The target was the PIN toxin from Treponema.

Target sequence: MVLLIDTNVIIDVAIKRTPFYEDSKKIFDYCSSKRVNGIIAAHSITNLWYIMRKQYTTEQRRKFVSALFDYFEISSLNKDKLLAAIQRDNFSDFEDCLQDECAAAVHADFIITRDKNDFKNSKIKALLPGEALKILF

Starting nanobody, numbered sequentially along its chain: EVQLVESGGGLVQPGGSLRLSCAASGRTSSLYTAGWFRQAPGQEREFVALIILSNGFTDYSDSAKGRFTISRDNAKNTVYLQMNSLKPEDTGVYFCAATDVDENVRRYWGQGTQVTVSS

Here is the predicted structure of the unmutated complex.
Amino acid sequence: MVLLIDTNVIIDVAIKRTPFYEDSKKIFDYCSSKRVNGIIAAHSITNLWYIMRKQYTTEQRRKFVSALFDYFEISSLNKDKLLAAIQRDNFSDFEDCLQDECAAAVHADFIITRDKNDFKNSKIKALLPGEALKILF
Amino acid sequence: EVQLVESGGGLVQPGGSLRLSCAASGRTSSLYTAGWFRQAPGQEREFVALIILSNGFTDYSDSAKGRFTISRDNAKNTVYLQMNSLKPEDTGVYFCAATDVDENVRRYWGQGTQVTVSS
Repeated sequence: MVLLIDTNVIIDVAIKRTPFYEDSKKIFDYCSSKRVNGIIAAHSITNLWYIMRKQYTTEQRRKFVSALFDYFEISSLNKDKLLAAIQRDNFSDFEDCLQDECAAAVHADFIITRDKNDFKNSKIKALLPGEALKILF
Repeated sequence: EVQLVESGGGLVQPGGSLRLSCAASGRTSSLYTAGWFRQAPGQEREFVALIILSNGFTDYSDSAKGRFTISRDNAKNTVYLQMNSLKPEDTGVYFCAATDVDENVRRYWGQGTQVTVSS
């Protein structure tokens, strides 16, 4: 099973955001144990780095991001994905559309996100972390 | 709605084998994952095995690996658990579970079938 993990799920683990942390951490544990093939889009890493600056030192951020590279594969960005995302008008947020293009490119089974409504028009079906846990048993 | 009916449980000696079946009926077309959990007396229900119905991908608990095999017959809407080299610690009620992935994600449970492994 291949899961693309949206930026907000990663952030919820990084900053331990209640009440979302518990289910998102369990998804991370499935990915770290390689029971699931977890994928992160490359632009999520830059967003994570920027957001974590508010609460964490550079060294703390290096440690967390380095751990992500051990647990997850990265879906790269290229011109084709960017053009495809720009040309779609059924997403309210370009960054989410680009997540969907990255998910499609790696043939993800699902996108894991805190907000399914942001992905209602996605090519790859979106699930909440708790919904993914029901599938994974 | 989906209904799950387990069968094939019983009494078996240690080292023996059993094959459990789980027949699904109702709106089965959007079922994504099926599998087995078990519950021993005084214990929590624990994962045993799963199968992804579209592609046949399987996963097992550590206690099941190498001894149990999950399989599917999509034409019959049936999932099987072949249990070999049974041990007394495998004793419990075995529940079929299936997860429906439509607009919502829903898990369905069977009523369970008893497996007893003793001399």

All structures and effects on binding were computed, and none was tested experimentally.

In the first step, G35S/V105I, applied to the starting nanobody, yielded a far looser predicted binder. G35 in CDR1 had only grazed the target's F137, while V105 in CDR3 had rested against the target's helical residues E131 and K134. The variant could not be placed reliably, and the loss could not be assigned to either edit alone. Neither was kept.

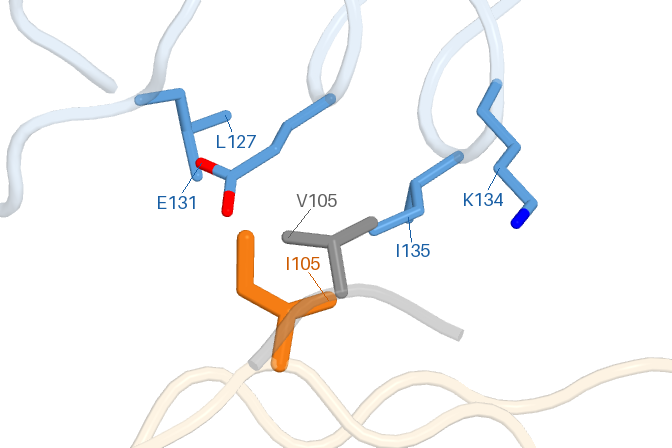
V105I near target L127, E131, K134 and I135, with the old side chain in gray, the new one in orange and target residues in blue. In every panel, a dashed line is a polar contact in that particular model; the description keeps to bonds found in a majority of the models.

There was reason to expect that N104D, in CDR3, made binding neither stronger nor weaker. Neither the amide nor the carboxylate held a steady contact with the target, which probably explained why the added charge mattered little. The starting design was retained.

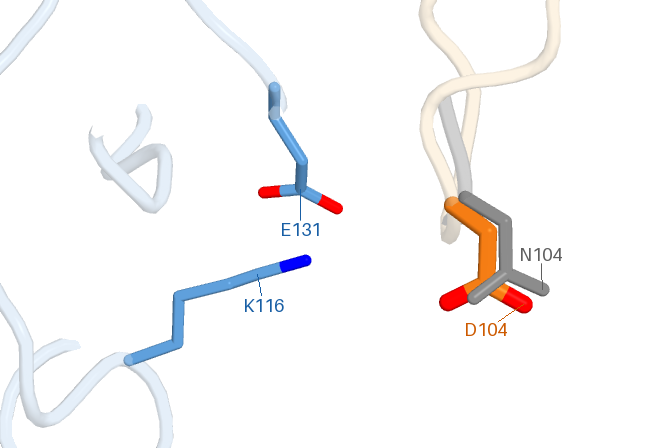
N104D with target K116 and E131.

With G35N, the predicted affinity fell sharply. The glycine had lain just within reach of target F137, and with asparagine no dependable binding mode emerged. Since glycine has no side chain, it may have left room that the target's aromatic ring needed. The edit was discarded.

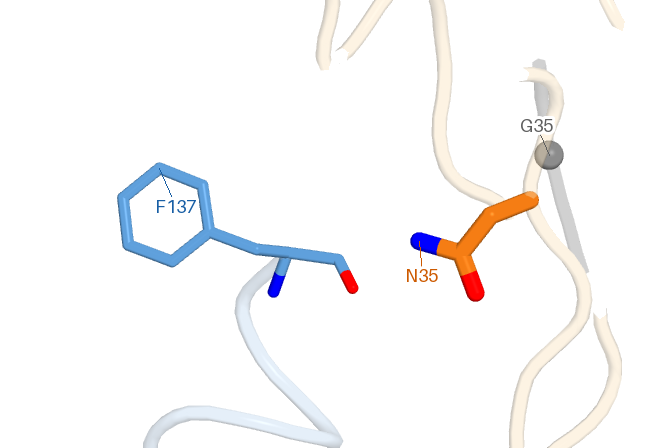
G35N beside target F137.

In the T99A variant, the modeled interaction was strengthened. The CDR3 threonine had touched target K134 and I135 and formed a hydrogen bond to the K134 backbone, whereas alanine kept only the I135 contact. Elsewhere, framework F47 gained a contact with target R35, and binder V101 lost one with target I135. A small nonpolar side chain may have seated well enough to outweigh the lost hydrogen bond. This became the best design so far.

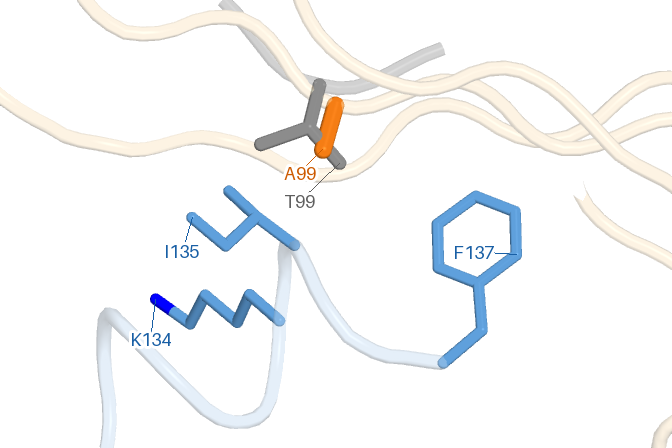
T99A with target K134, I135 and F137.

Once T33V/R107T was introduced, the nanobody became a much weaker binder in the prediction. T33 in CDR1 had formed a hydrogen bond to the target backbone at I135, and R107 in CDR3 had done so at L133 and K134. Both had also touched target F137. Valine lacks threonine's hydroxyl, and threonine lacks arginine's reach, but the variant had no reliable placement and the two effects could not be separated. Both edits were dropped.

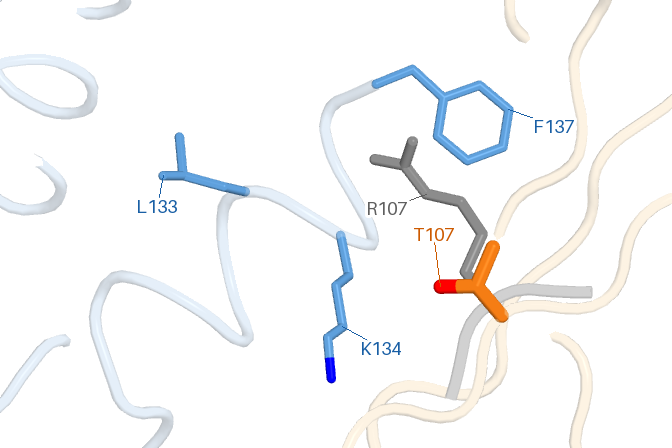
R107T laid onto the earlier design's pose, with target L133, K134 and F137.

The computed effect of V105K on binding was strongly negative. Valine had lain against target E131 and K134, while the lysine variant found no convincing position. Although lysine could in principle pair with the glutamate, it probably sacrificed compact nonpolar packing and brought a positive charge near target K134. Valine stayed.

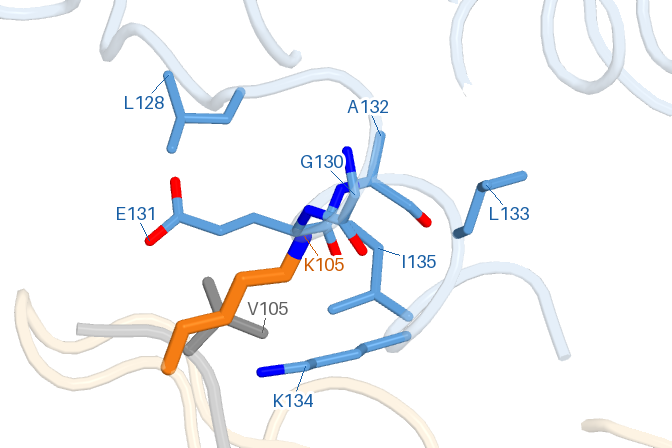
V105K laid onto the earlier design's pose, with target residues including E131, K134 and I135.

I52F/N104D, applied to the best design so far, yielded a tighter predicted binder. In CDR2, isoleucine had scarcely reached target M1, whereas phenylalanine packed against it, as aromatic rings often do with methionine. Binder L50 and F57 gained contacts with target R35, and V101 regained target I135. At binder position 104, a glancing contact with target E131 gave way to an approach between like charges. This pointed to phenylalanine as the likelier source of the gain, though the step did not isolate it. Both edits were carried forward with T99A.

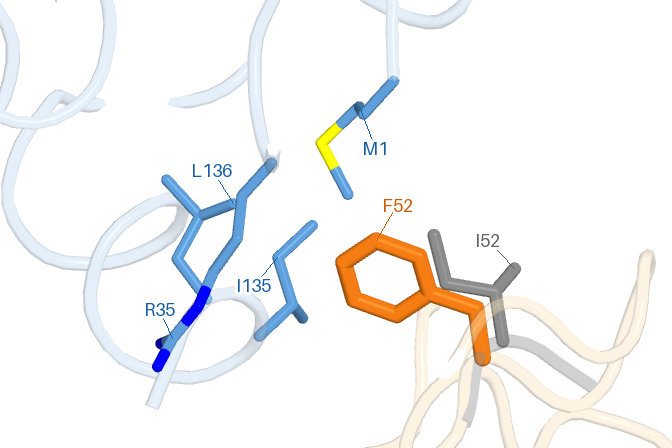
I52F with target M1, R35, I135 and L136.

There was reason to expect that L50K/F52L, both in CDR2, made binding weaker. L50 had contacted target R35 and F137. Lysine kept the F137 contact and formed a hydrogen bond to the backbone of target L136, but placed its positive charge near R35, which also lost its contacts with binder F47 and F57. Leucine at position 52 still met target M1. Charge repulsion was a plausible cause, although removal of the ring may have contributed, and the pair was set aside.

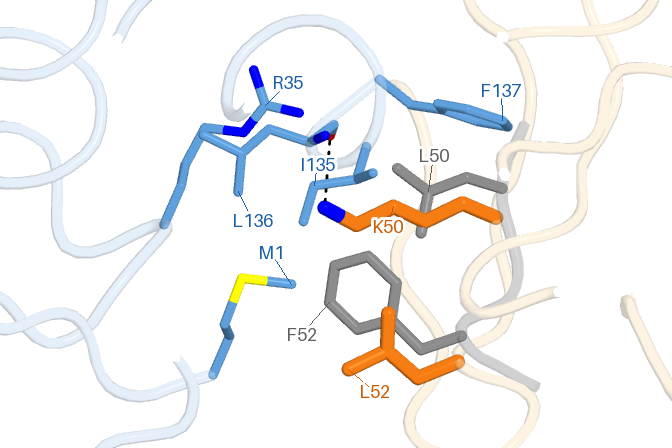
L50K/F52L with target M1, R35, I135, L136 and F137.

With Y32N, the predicted affinity stayed about where it was. The CDR1 tyrosine had leaned on target M1 and F110, while asparagine touched target I135 instead, and binder F52 picked up target V36. The new contacts may have offset those lost. Tyrosine was retained.

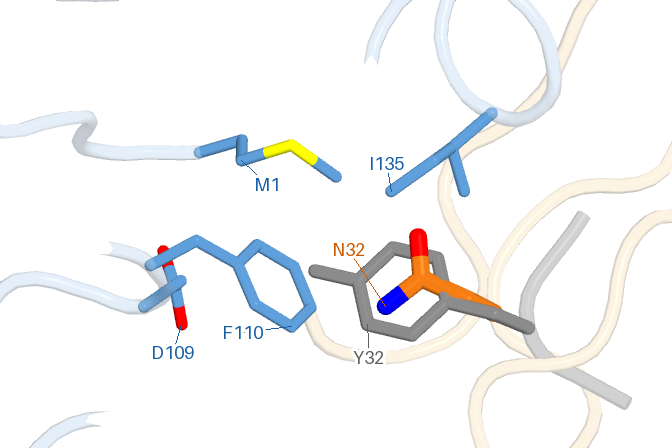
Y32N with target M1, D109, F110 and I135.

In the L50F variant, the modeled interaction was weakened. Phenylalanine touched target R35 and F137 just as leucine had, so the contacts did not explain the result. The larger, rigid ring may simply have fitted less well, and it was not adopted.

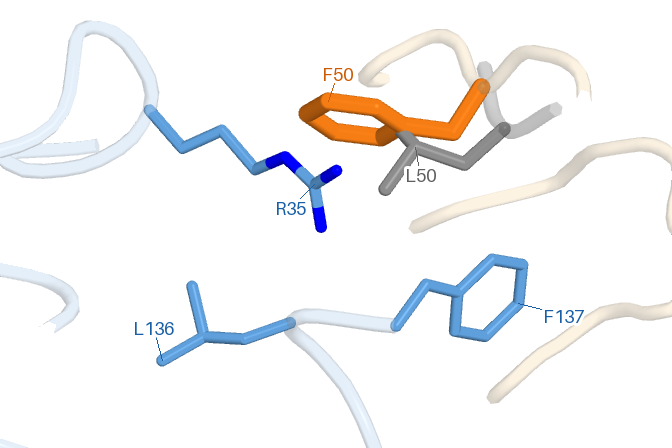
L50F with target R35, L136 and F137.

Once F57E was introduced, the nanobody was predicted to become a far weaker binder. The CDR2 phenylalanine had lain against target K34 and R35. Glutamate might have seemed a natural partner for these basic residues, yet no trustworthy complex resulted. The site appeared to favor a broad ring against their long side chains over an opposite charge, and F57 remained.

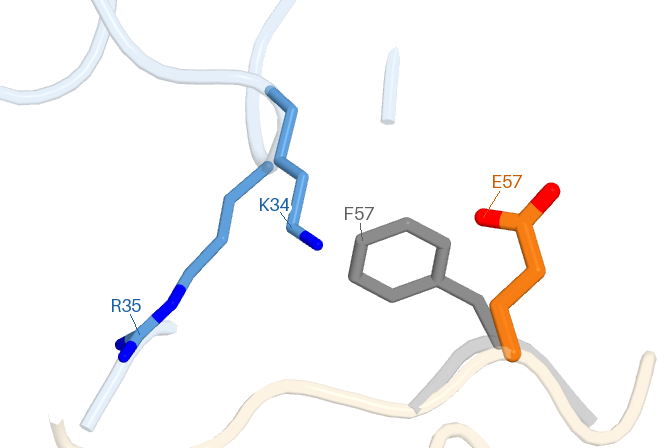
F57E laid onto the earlier design's pose, with target K34 and R35.

The predicted effect of L50R was strongly negative. Arginine still touched target F137 and added a hydrogen bond to its backbone, but gave up leucine's contact with target R35. Binder F47 lost both of those target residues, F52 shifted from target M1 to Y30 and R35, and binder S54 formed a hydrogen bond to the M1 backbone. The long, charged side chain seemed to disturb more packing than the new bonds could repay, and it was rejected.

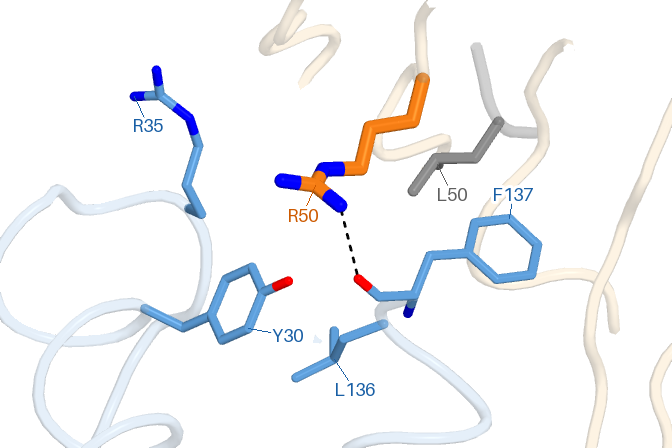
L50R with target Y30, R35, L136 and F137.

G35N, applied this time to the design carrying I52F/T99A/N104D, again yielded a far looser predicted binder. The glycine had still only brushed target F137, and the variant again lacked a reliable placement. The apparent need for space had persisted through the intervening edits, and glycine was kept.

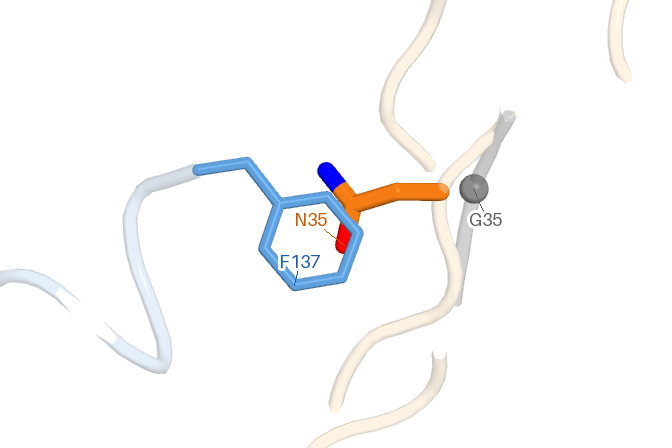
G35N laid onto the earlier design's pose, with target F137.

There was reason to expect that R107V made binding stronger. Valine kept the contact with target K134 but gave up arginine's contact with target F137 and its hydrogen bonds to the L133 and K134 backbone. Binder F52 meanwhile gained target R35. A compact, uncharged side chain may have suited the neighboring target lysine better. The result also suggested that losing arginine was not in itself what had undermined T33V/R107T. The edit was carried forward.

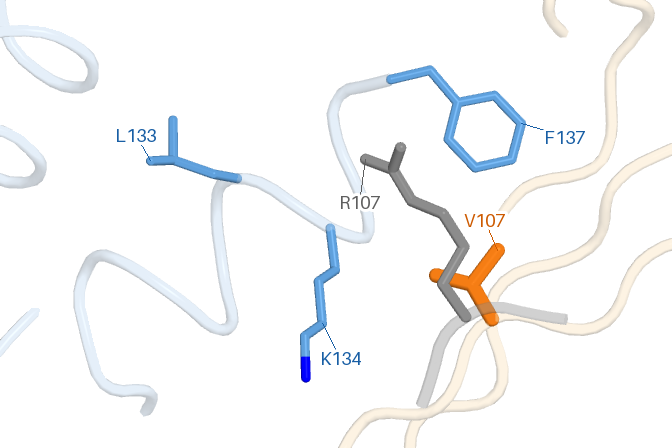
R107V with target L133, K134 and F137.

With L50N, the computed affinity fell steeply. Asparagine stayed against target F137 and formed a hydrogen bond to the backbone of target L136, but target R35 lost its packing with position 50 and with binder F47, F52 and F57. As with lysine and arginine, a new backbone bond apparently could not replace the packing that leucine supported. L50 was retained.

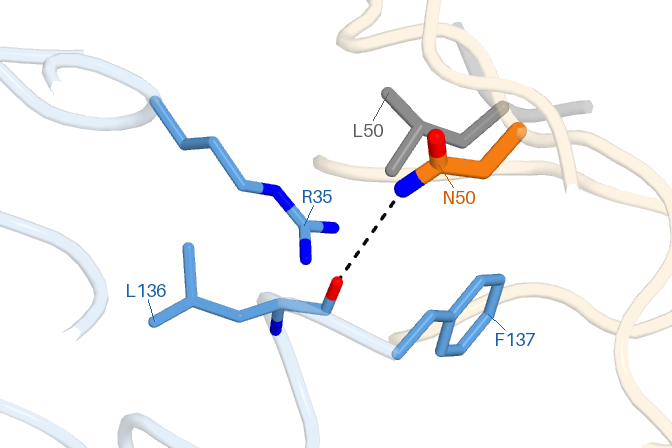
L50N with target R35, L136 and F137.

In the F52I variant, the modeled interaction was weakened. Phenylalanine had engaged target M1 and R35, whereas isoleucine only skimmed M1, and binder L50, F57 and D59 lost their packing with R35. New CDR3 contacts, including a salt bridge from D104 to target K116, did not compensate. Because this reversion left D104 in place, it isolated the benefit of the ring, which was kept.

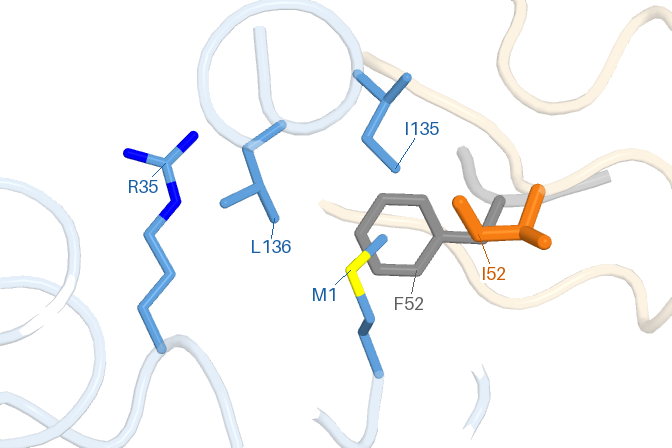
F52I with target M1, R35, I135 and L136.

The best design overall carried I52F/T99A/N104D/R107V. Its interface was modeled with confidence, and it was predicted to bind far better than the starting nanobody.

Final sequence: EVQLVESGGGLVQPGGSLRLSCAASGRTSSLYTAGWFRQAPGQEREFVALIFLSNGFTDYSDSAKGRFTISRDNAKNTVYLQMNSLKPEDTGVYFCAAADVDEDVRVYWGQGTQVTVSS

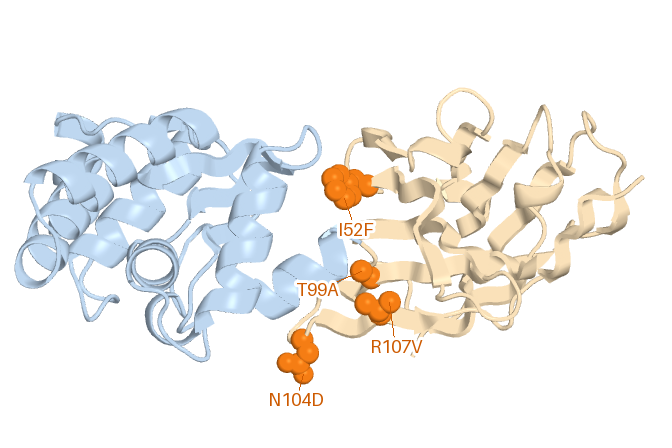
The final complex, with the target in pale blue, the binder in pale orange and the side chains of I52F/T99A/N104D/R107V as orange spheres.

Taken together, the predictions favored a largely nonpolar binder surface around target F137 and R35. Binder T33, F37, F47, L50 and A97 surrounded F137, with glycine preferred nearby at position 35. Binder F47, L50, F52 and F57 packed around R35, and D59 supplied a salt bridge. Leucine was the best residue tried at position 50, and aromatic rings were favored at 52, which also covered target M1, and at 57. Along the target helix bearing E131, K134 and I135, the predictions favored small nonpolar side chains, namely alanine at binder position 99 and valine at 105 and 107, while T33 kept its hydrogen bond to the target backbone. Binder positions 32 and 104 tolerated the edits tried. The choices to avoid, by these predictions, were added bulk at 35, a polar, charged or aromatic residue at 50, glutamate at 57 and lysine at 105, and more generally any new polar contact gained at the cost of packing around target R35.